Interviewer: What is the target, and where does the binder sit?

Designer: The target is archaeal RNase P component 2, a protein subunit of the enzyme that trims precursor tRNA. A nanobody is modelled against a mostly helical site with both hydrophobic and charged side chains.

Interviewer: Here are the sequences, each numbered sequentially rather than by an antibody scheme.

Target: MASKIKKLRLRPSARDRRRYFLVRARNEDVEKAILNYVGILGFARSAYMKVNLDAGDFKLEIGNGYIIGSCLVGSLDEVRAGLALVGIRVERVSGTLRGLKEKK

Starting nanobody: EVKLVESGGGLVQPGGSLRLSCAASGRTFSSLVLGWYRQTPGKQRDLVAGITPIGITLYGDSVKGRFTISRDNTKNTVYLQMNSLKPEDTAVYYCAALSLDRGEGRVLKYWGQGTQVTVSS

Here is the predicted structure of the unmutated complex.
Amino acid sequence: MASKIKKLRLRPSARDRRRYFLVRARNEDVEKAILNYVGILGFARSAYMKVNLDAGDFKLEIGNGYIIGSCLVGSLDEVRAGLALVGIRVERVSGTLRGLKEKK
Amino acid sequence: EVKLVESGGGLVQPGGSLRLSCAASGRTFSSLVLGWYRQTPGKQRDLVAGITPIGITLYGDSVKGRFTISRDNTKNTVYLQMNSLKPEDTAVYYCAALSLDRGEGRVLKYWGQGTQVTVSS
Repeated sequence: MASKIKKLRLRPSARDRRRYFLVRARNEDVEKAILNYVGILGFARSAYMKVNLDAGDFKLEIGNGYIIGSCLVGSLDEVRAGLALVGIRVERVSGTLRGLKEKK
Repeated sequence: EVKLVESGGGLVQPGGSLRLSCAASGRTFSSLVLGWYRQTPGKQRDLVAGITPIGITLYGDSVKGRFTISRDNTKNTVYLQMNSLKPEDTAVYYCAALSLDRGEGRVLKYWGQGTQVTVSS
């Protein structure tokens, strides 16, 4: 299998990549769940942020009660685990905001 | 770089109250995760309370319901209101700031010099 030169970004850039995810919850509840599970050090490491839907080209039609959260890729699993402990289900995950728009 | 200066410690009787303040200077305060830790001789620093940039809080079990962390981003200051103080709350209290070092993937911790709180009759 000759995967012709994929221009692999091997290390620091991979850790800096973000994941975007859709959840039905208030941001305050999302942050609290993450904070309770990973502590303040883990919260800082995750670089968790709510995506501002009113900013420019990132506006999405996402229904009442939904938000888009984001974190660094290396923290996604622990973020999902913290959310799951309080019953907040991640409904989609994508490396781009555009990817969250796709109906599957 | 972040510089942190605590104040507000002192001697208080059991059941009393104190308010600690921590003034920050340096990098952008509003993006920092902030916390209060405490330490007794011979032990490691324990987390007392933490607060995210948007104000979401976390408390140690022994202080829940008695202590309140808050932040004022316009004054670059984080506070710890301590009510119903007990002798077991006696410690040096340290302000801490946590910043993500992008590129290294490492969280940097900045500490103040500490302020003594003593609860005794």

How should we read the comparisons?

Designer: Every structure, and every gain, loss or lack of change in stability, is computed rather than measured. Each mutant is compared with the working design, the best so far. All swaps are in the nanobody.

Interviewer: In CDR3, L100 only grazes target A44, R45, A47 and L72. What does L100→W do?

Designer: It is predicted to leave stability about the same, so leucine stays. Tryptophan rests against target R45, A47 and L72, but the closer contact apparently adds little.

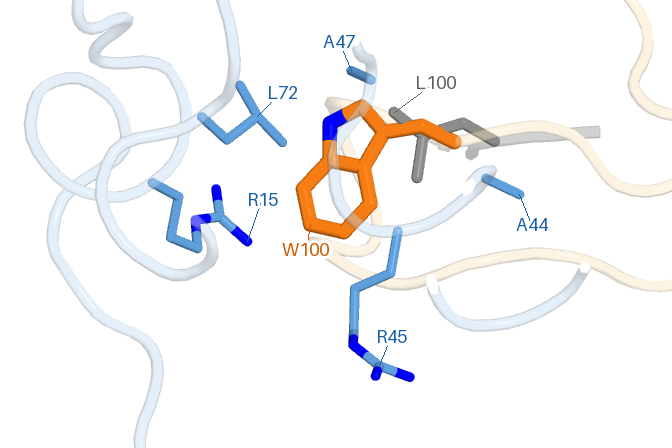
L100→W, with the old side chain gray, the new one orange, and target R15, A44, R45, A47 and L72 blue. Dashes in these pictures mark polar contacts in a single prediction; the discussion ignores those that don't recur across predictions.

Interviewer: L34 in CDR1 has no lasting contact with the target. What about L34→M?

Designer: This swap is predicted to stabilize the complex and joins the working design. Methionine makes no lasting contact either, so the contacts don't explain the gain.

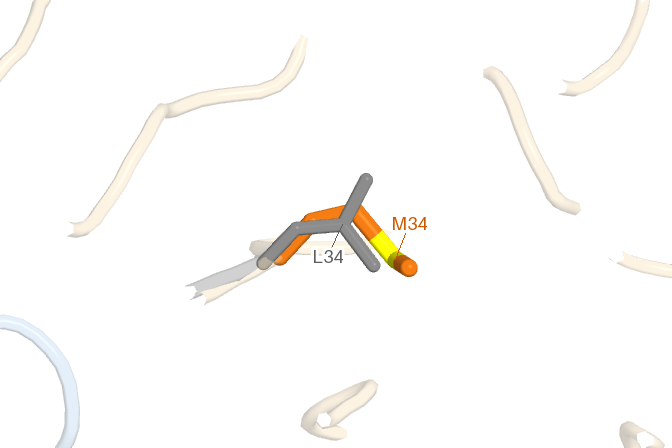
L34→M, with no target residue close enough to be drawn.

Interviewer: V107 in CDR3 sits against target L41, A44 and R45. How does V107→H fare?

Designer: Histidine is predicted to destabilize the complex greatly, and valine stays. The mutant cannot be placed reliably on the target. A larger, more polar ring may fit this patch poorly.

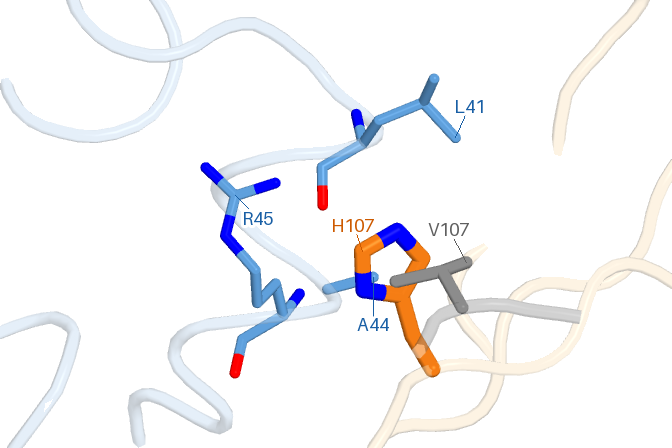
V107→H with target L41, A44 and R45.

Interviewer: In CDR2, I56 lies against target E28, E31 and K32. What happens with I56→T?

Designer: The prediction is a more stable complex, so the swap is carried forward. Threonine still touches target E31 and K32 and adds a hydrogen bond to E31. It probably suits this charged surface by offering a hydroxyl while keeping a branched shape.

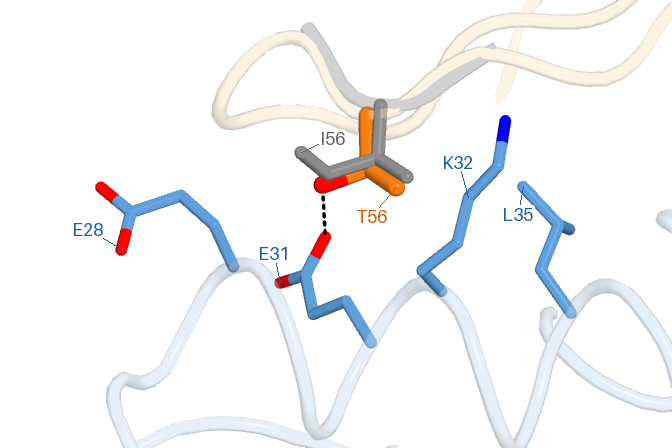
I56→T with target E28, E31, K32 and L35.

Interviewer: R102 in CDR3 hydrogen-bonds to the backbone of target D16, near the similarly charged target R18. And R102→L?

Designer: Predicted stability hardly moves, and arginine remains. Leucine just brushes target D16 and L72. Losing the bond may offset any relief from charge repulsion.

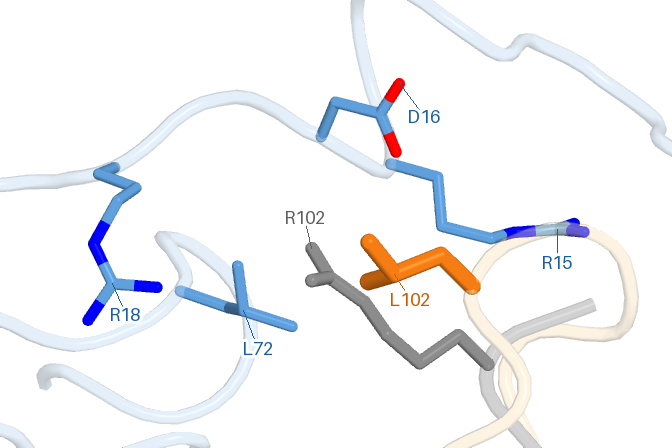
R102→L with target R15, D16, R18 and L72.

Interviewer: V33 in CDR1 contacts target F43 and A44, while G50 in CDR2 skims target I40. What about V33→I with G50→F?

Designer: Together they are predicted to destabilize the complex severely, and neither is kept. No dependable arrangement emerges. Added bulk may crowd the hydrophobic patch, though neither swap can be blamed individually.

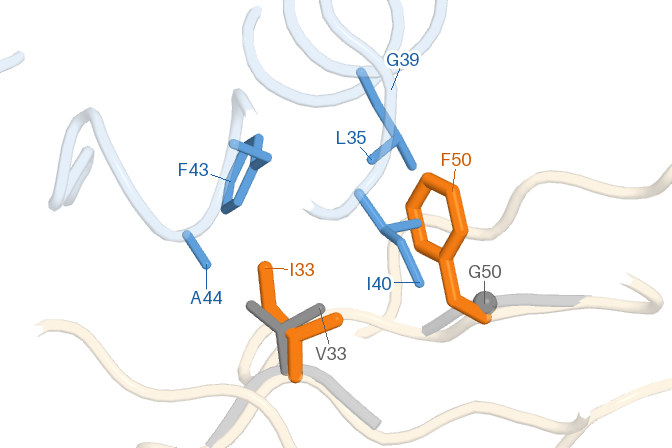
V33→I and G50→F laid onto the earlier pose, with target L35, G39, I40, F43 and A44.

Interviewer: L98 in CDR3 meets target I40, L41 and A44. Suppose L98→Y comes with R102→L, at the arginine bonded to target D16?

Designer: That mutant is predicted to destabilize the complex and is set aside. Tyrosine keeps the same partners and leucine touches target D16, but nanobody L58 loses target I40 and nanobody K109 loses target L41. Since R102→L alone is about neutral, tyrosine's bulk is the likelier cause.

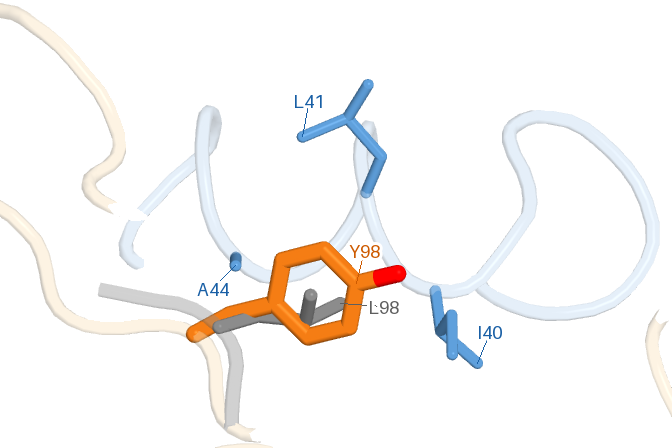
L98→Y with target I40, L41 and A44, the old binder laid onto the new pose.

Interviewer: V107 contacts target L41, A44 and R45, and K109, also in CDR3, shares that leucine. What do V107→Y and K109→N do together?

Designer: A large destabilization is predicted, so both are dropped. The nanobody shifts, its Y107 and N109 forming backbone-to-backbone hydrogen bonds with target L8 and K6, respectively, and its E104 a salt bridge with target R9. Meanwhile, its Y37 and L58 lose target I40. The new bonds seem a poor trade for that hydrophobic contact, though the swaps' effects can't be separated.

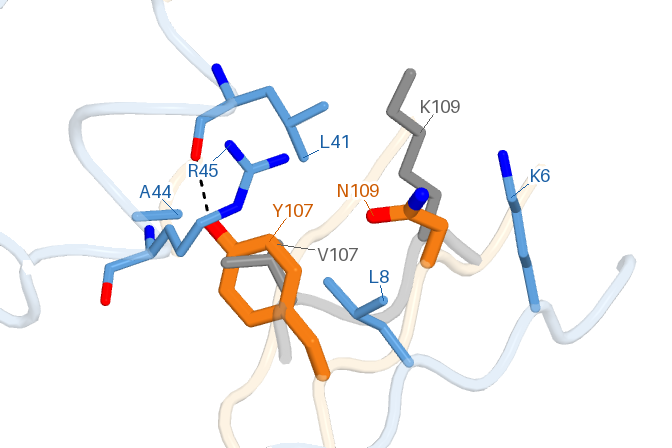
V107→Y and K109→N with target K6, L8, L41, A44 and R45, the old binder laid onto the new pose.

Interviewer: T56 hydrogen-bonds to target E31 and leans on both it and target K32. How about T56→N?

Designer: Asparagine is predicted to destabilize the complex sharply, so threonine stays. It bonds to target E31 and the backbone of target E28, but the snug side-chain contact is gone. Shape appears to matter here alongside hydrogen bonding.

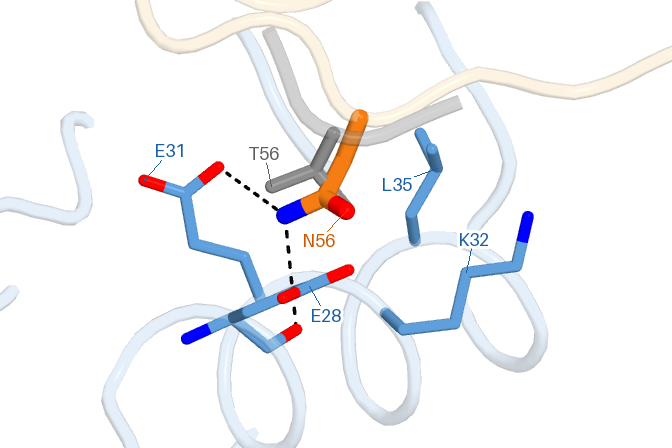
T56→N with target E28, E31, K32 and L35.

Interviewer: T52 in CDR2 also hydrogen-bonds to target E31, and nestles against target L35 and F43. What follows from T52→N?

Designer: The complex is predicted to be far less stable, and T52 is retained. The mutant's placement is uncertain. Threonine plausibly serves both the acid and its hydrophobic neighbours, a double role for which an amide is poorly suited.

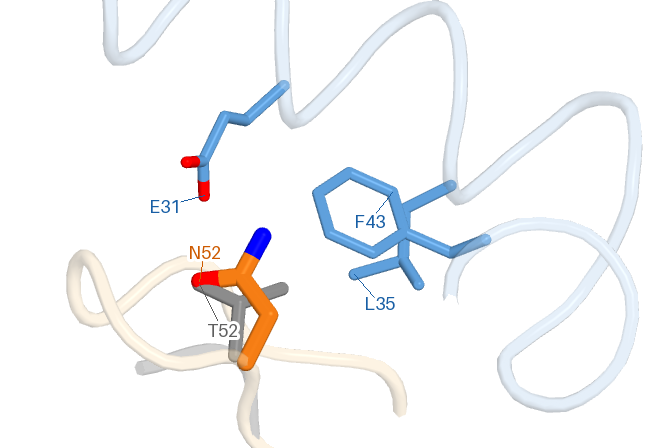
T52→N laid onto the earlier pose, with target E31, L35 and F43.

Interviewer: T56 contacts target E31 and K32, and its neighbour T57 has a backbone hydrogen bond to that lysine. What about T56→H with T57→Y?

Designer: The pair is predicted to destabilize the complex heavily, so both threonines remain. There is no trustworthy placement to inspect. Two rings may be too bulky against this helix, but either swap could be responsible.

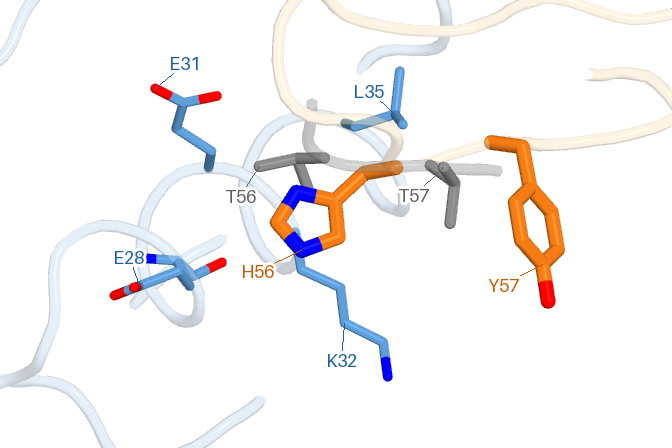
T56→H and T57→Y with target E28, E31, K32 and L35.

Interviewer: In the working design, L100 rests on target R45. What does L100→S do?

Designer: The predicted effect is roughly neutral, and leucine stays. Serine also contacts target R45, suggesting that a large hydrophobic side chain is unnecessary here.

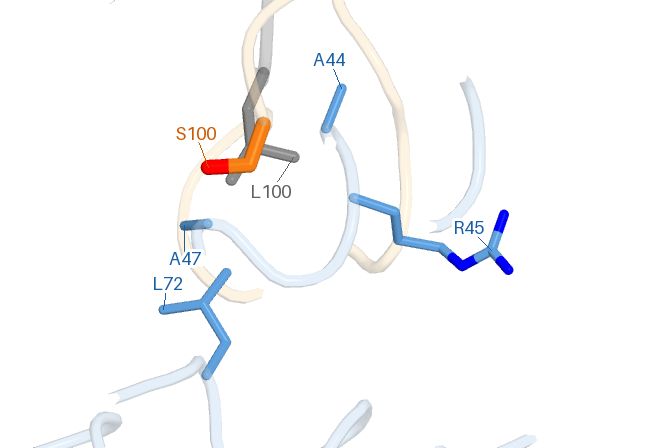
L100→S with target A44, R45, A47 and L72.

Interviewer: L58 in CDR2 fits against target L35, G39 and I40. And L58→F?

Designer: It is predicted to destabilize the complex greatly and is not adopted. Phenylalanine touches target L35 and N36, giving up G39 and I40. The flat ring probably cannot settle where branched leucine does.

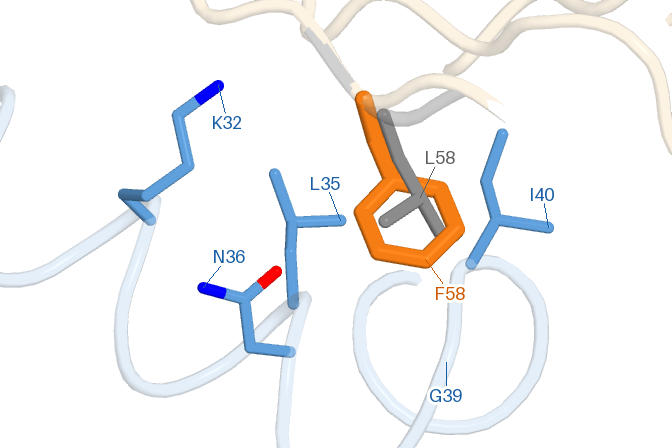
L58→F with target K32, L35, N36, G39 and I40.

Interviewer: L98 reaches target I40, L41 and A44. How does L98→T compare?

Designer: Predicted stability falls steeply, so leucine remains. Threonine reaches only target A44. Nanobody V33 also loses target F43, and nanobody Y37 and L58 lose target I40. Taken with the tyrosine mutant, this suggests that leucine's size and hydrophobicity help seat the surrounding interface.

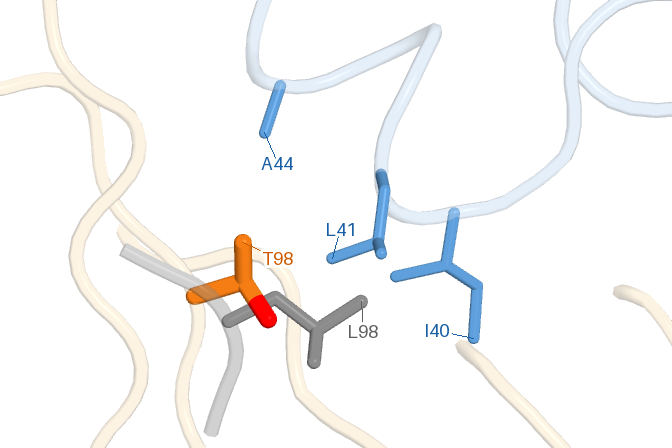
L98→T with target I40, L41 and A44.

Interviewer: I54 in CDR2 lies against target E31, and E104 in CDR3 has a backbone hydrogen bond to target R15. What about I54→S with E104→T?

Designer: Together they are predicted to stabilize the complex, and both enter the working design. Serine hydrogen-bonds to target E31, threonine only grazes target R15, and nanobody L58 loses target L35. A hydroxyl beside the glutamate is a plausible benefit, but neither swap is isolated.

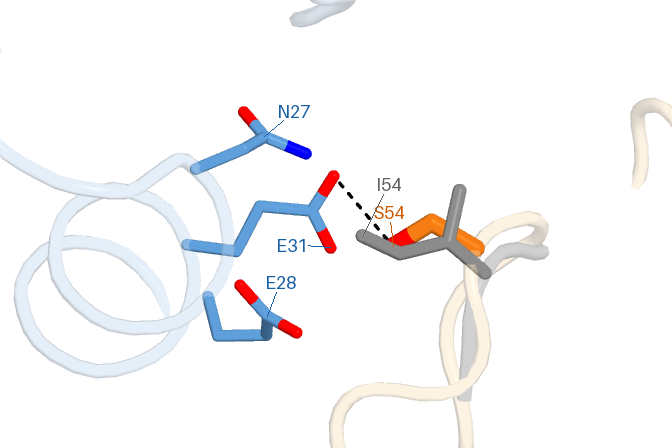
I54→S with target N27, E28 and E31.

Interviewer: With T104 lightly touching target R15, what does T104→A do?

Designer: No appreciable change in stability is predicted, so threonine stays. Alanine makes the same faint contact, suggesting that threonine's hydroxyl contributes little.

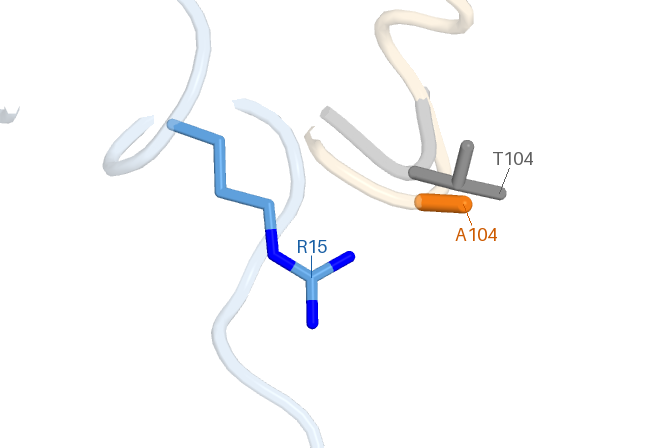
T104→A with target R15.

Interviewer: R102 now rests against target D16. How about R102→Y?

Designer: The complex is predicted to be about as stable, and arginine is kept. Tyrosine lies against target A47 and L72 instead, perhaps exchanging one modest interaction for another.

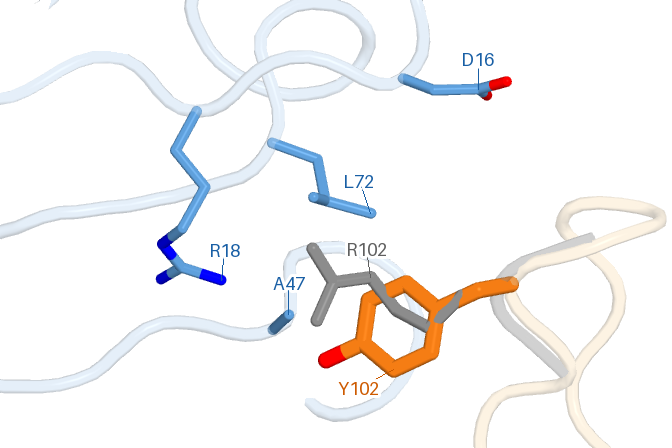
R102→Y with target D16, R18, A47 and L72.

Interviewer: L100 now skims target A44, R45, A47 and L72. What happens with L100→E?

Designer: It is predicted to make little difference to stability, so leucine stays. Glutamate contacts target R45, A47 and L72, but no salt bridge appears. An opposite charge nearby seems insufficient on its own.

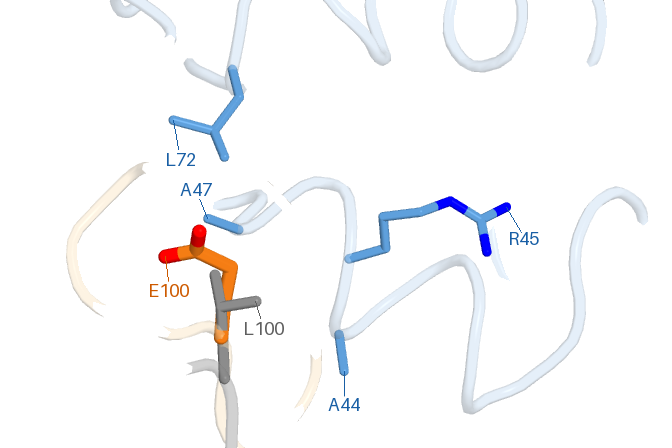
L100→E with target A44, R45, A47 and L72.

Interviewer: T57 has its backbone hydrogen bond to target K32. What does T57→E do?

Designer: Stability is predicted to stay about level, and threonine remains. Glutamate only brushes target K32 and L35, while nanobody L58 regains target L35, possibly compensating for the lost bond.

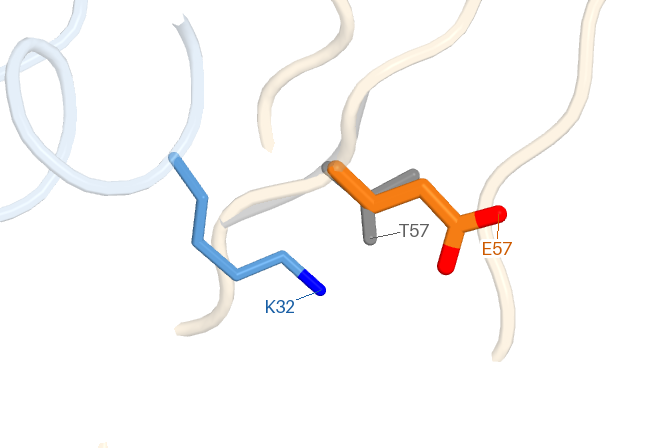
T57→E with target K32.

Interviewer: Which design ranks highest overall?

Designer: The one carrying L34→M, I54→S, I56→T and E104→T. It is predicted to form a far more stable complex than the starting nanobody, with a confidently modelled interface.

Its sequence: EVKLVESGGGLVQPGGSLRLSCAASGRTFSSLVMGWYRQTPGKQRDLVAGITPSGTTLYGDSVKGRFTISRDNTKNTVYLQMNSLKPEDTAVYYCAALSLDRGTGRVLKYWGQGTQVTVSS

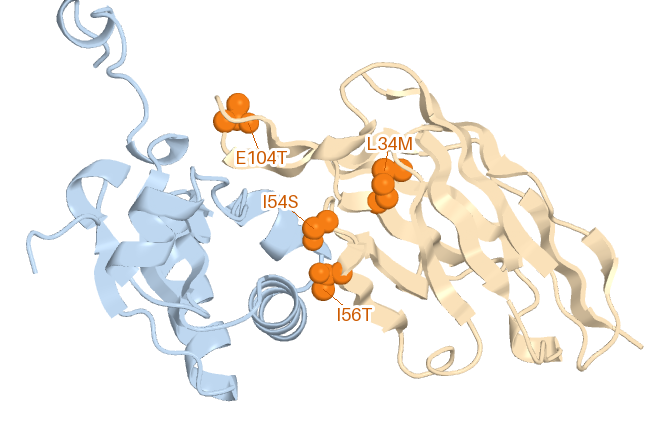
The whole final complex, with the target pale blue, the nanobody pale orange, and side chains that differ from the start as orange spheres.

Interviewer: What does this target want from a binder?

Designer: The predictions favor closely fitted hydrophobic contact around target I40, L41, F43 and A44. The nanobody supplies it through valines at 33 and 107, leucines at 58 and 98, and framework residues Y37 and L47.

Beside that patch, they favor small hydroxyl-bearing side chains around target E31, here nanobody T52, S54 and T56, with the threonines also providing close packing. Methionine is preferred at nanobody position 34 for reasons the contacts don't reveal, while its positions 57, 100, 102 and 104 tolerate the single swaps tried.

On the nanobody, the predictions argue against rings at 58, 98 and 107, added bulk at 33 and 50 together, threonine at 98, and asparagine at 52 or 56. They also caution against gaining hydrogen bonds at the expense of the fit around target I40.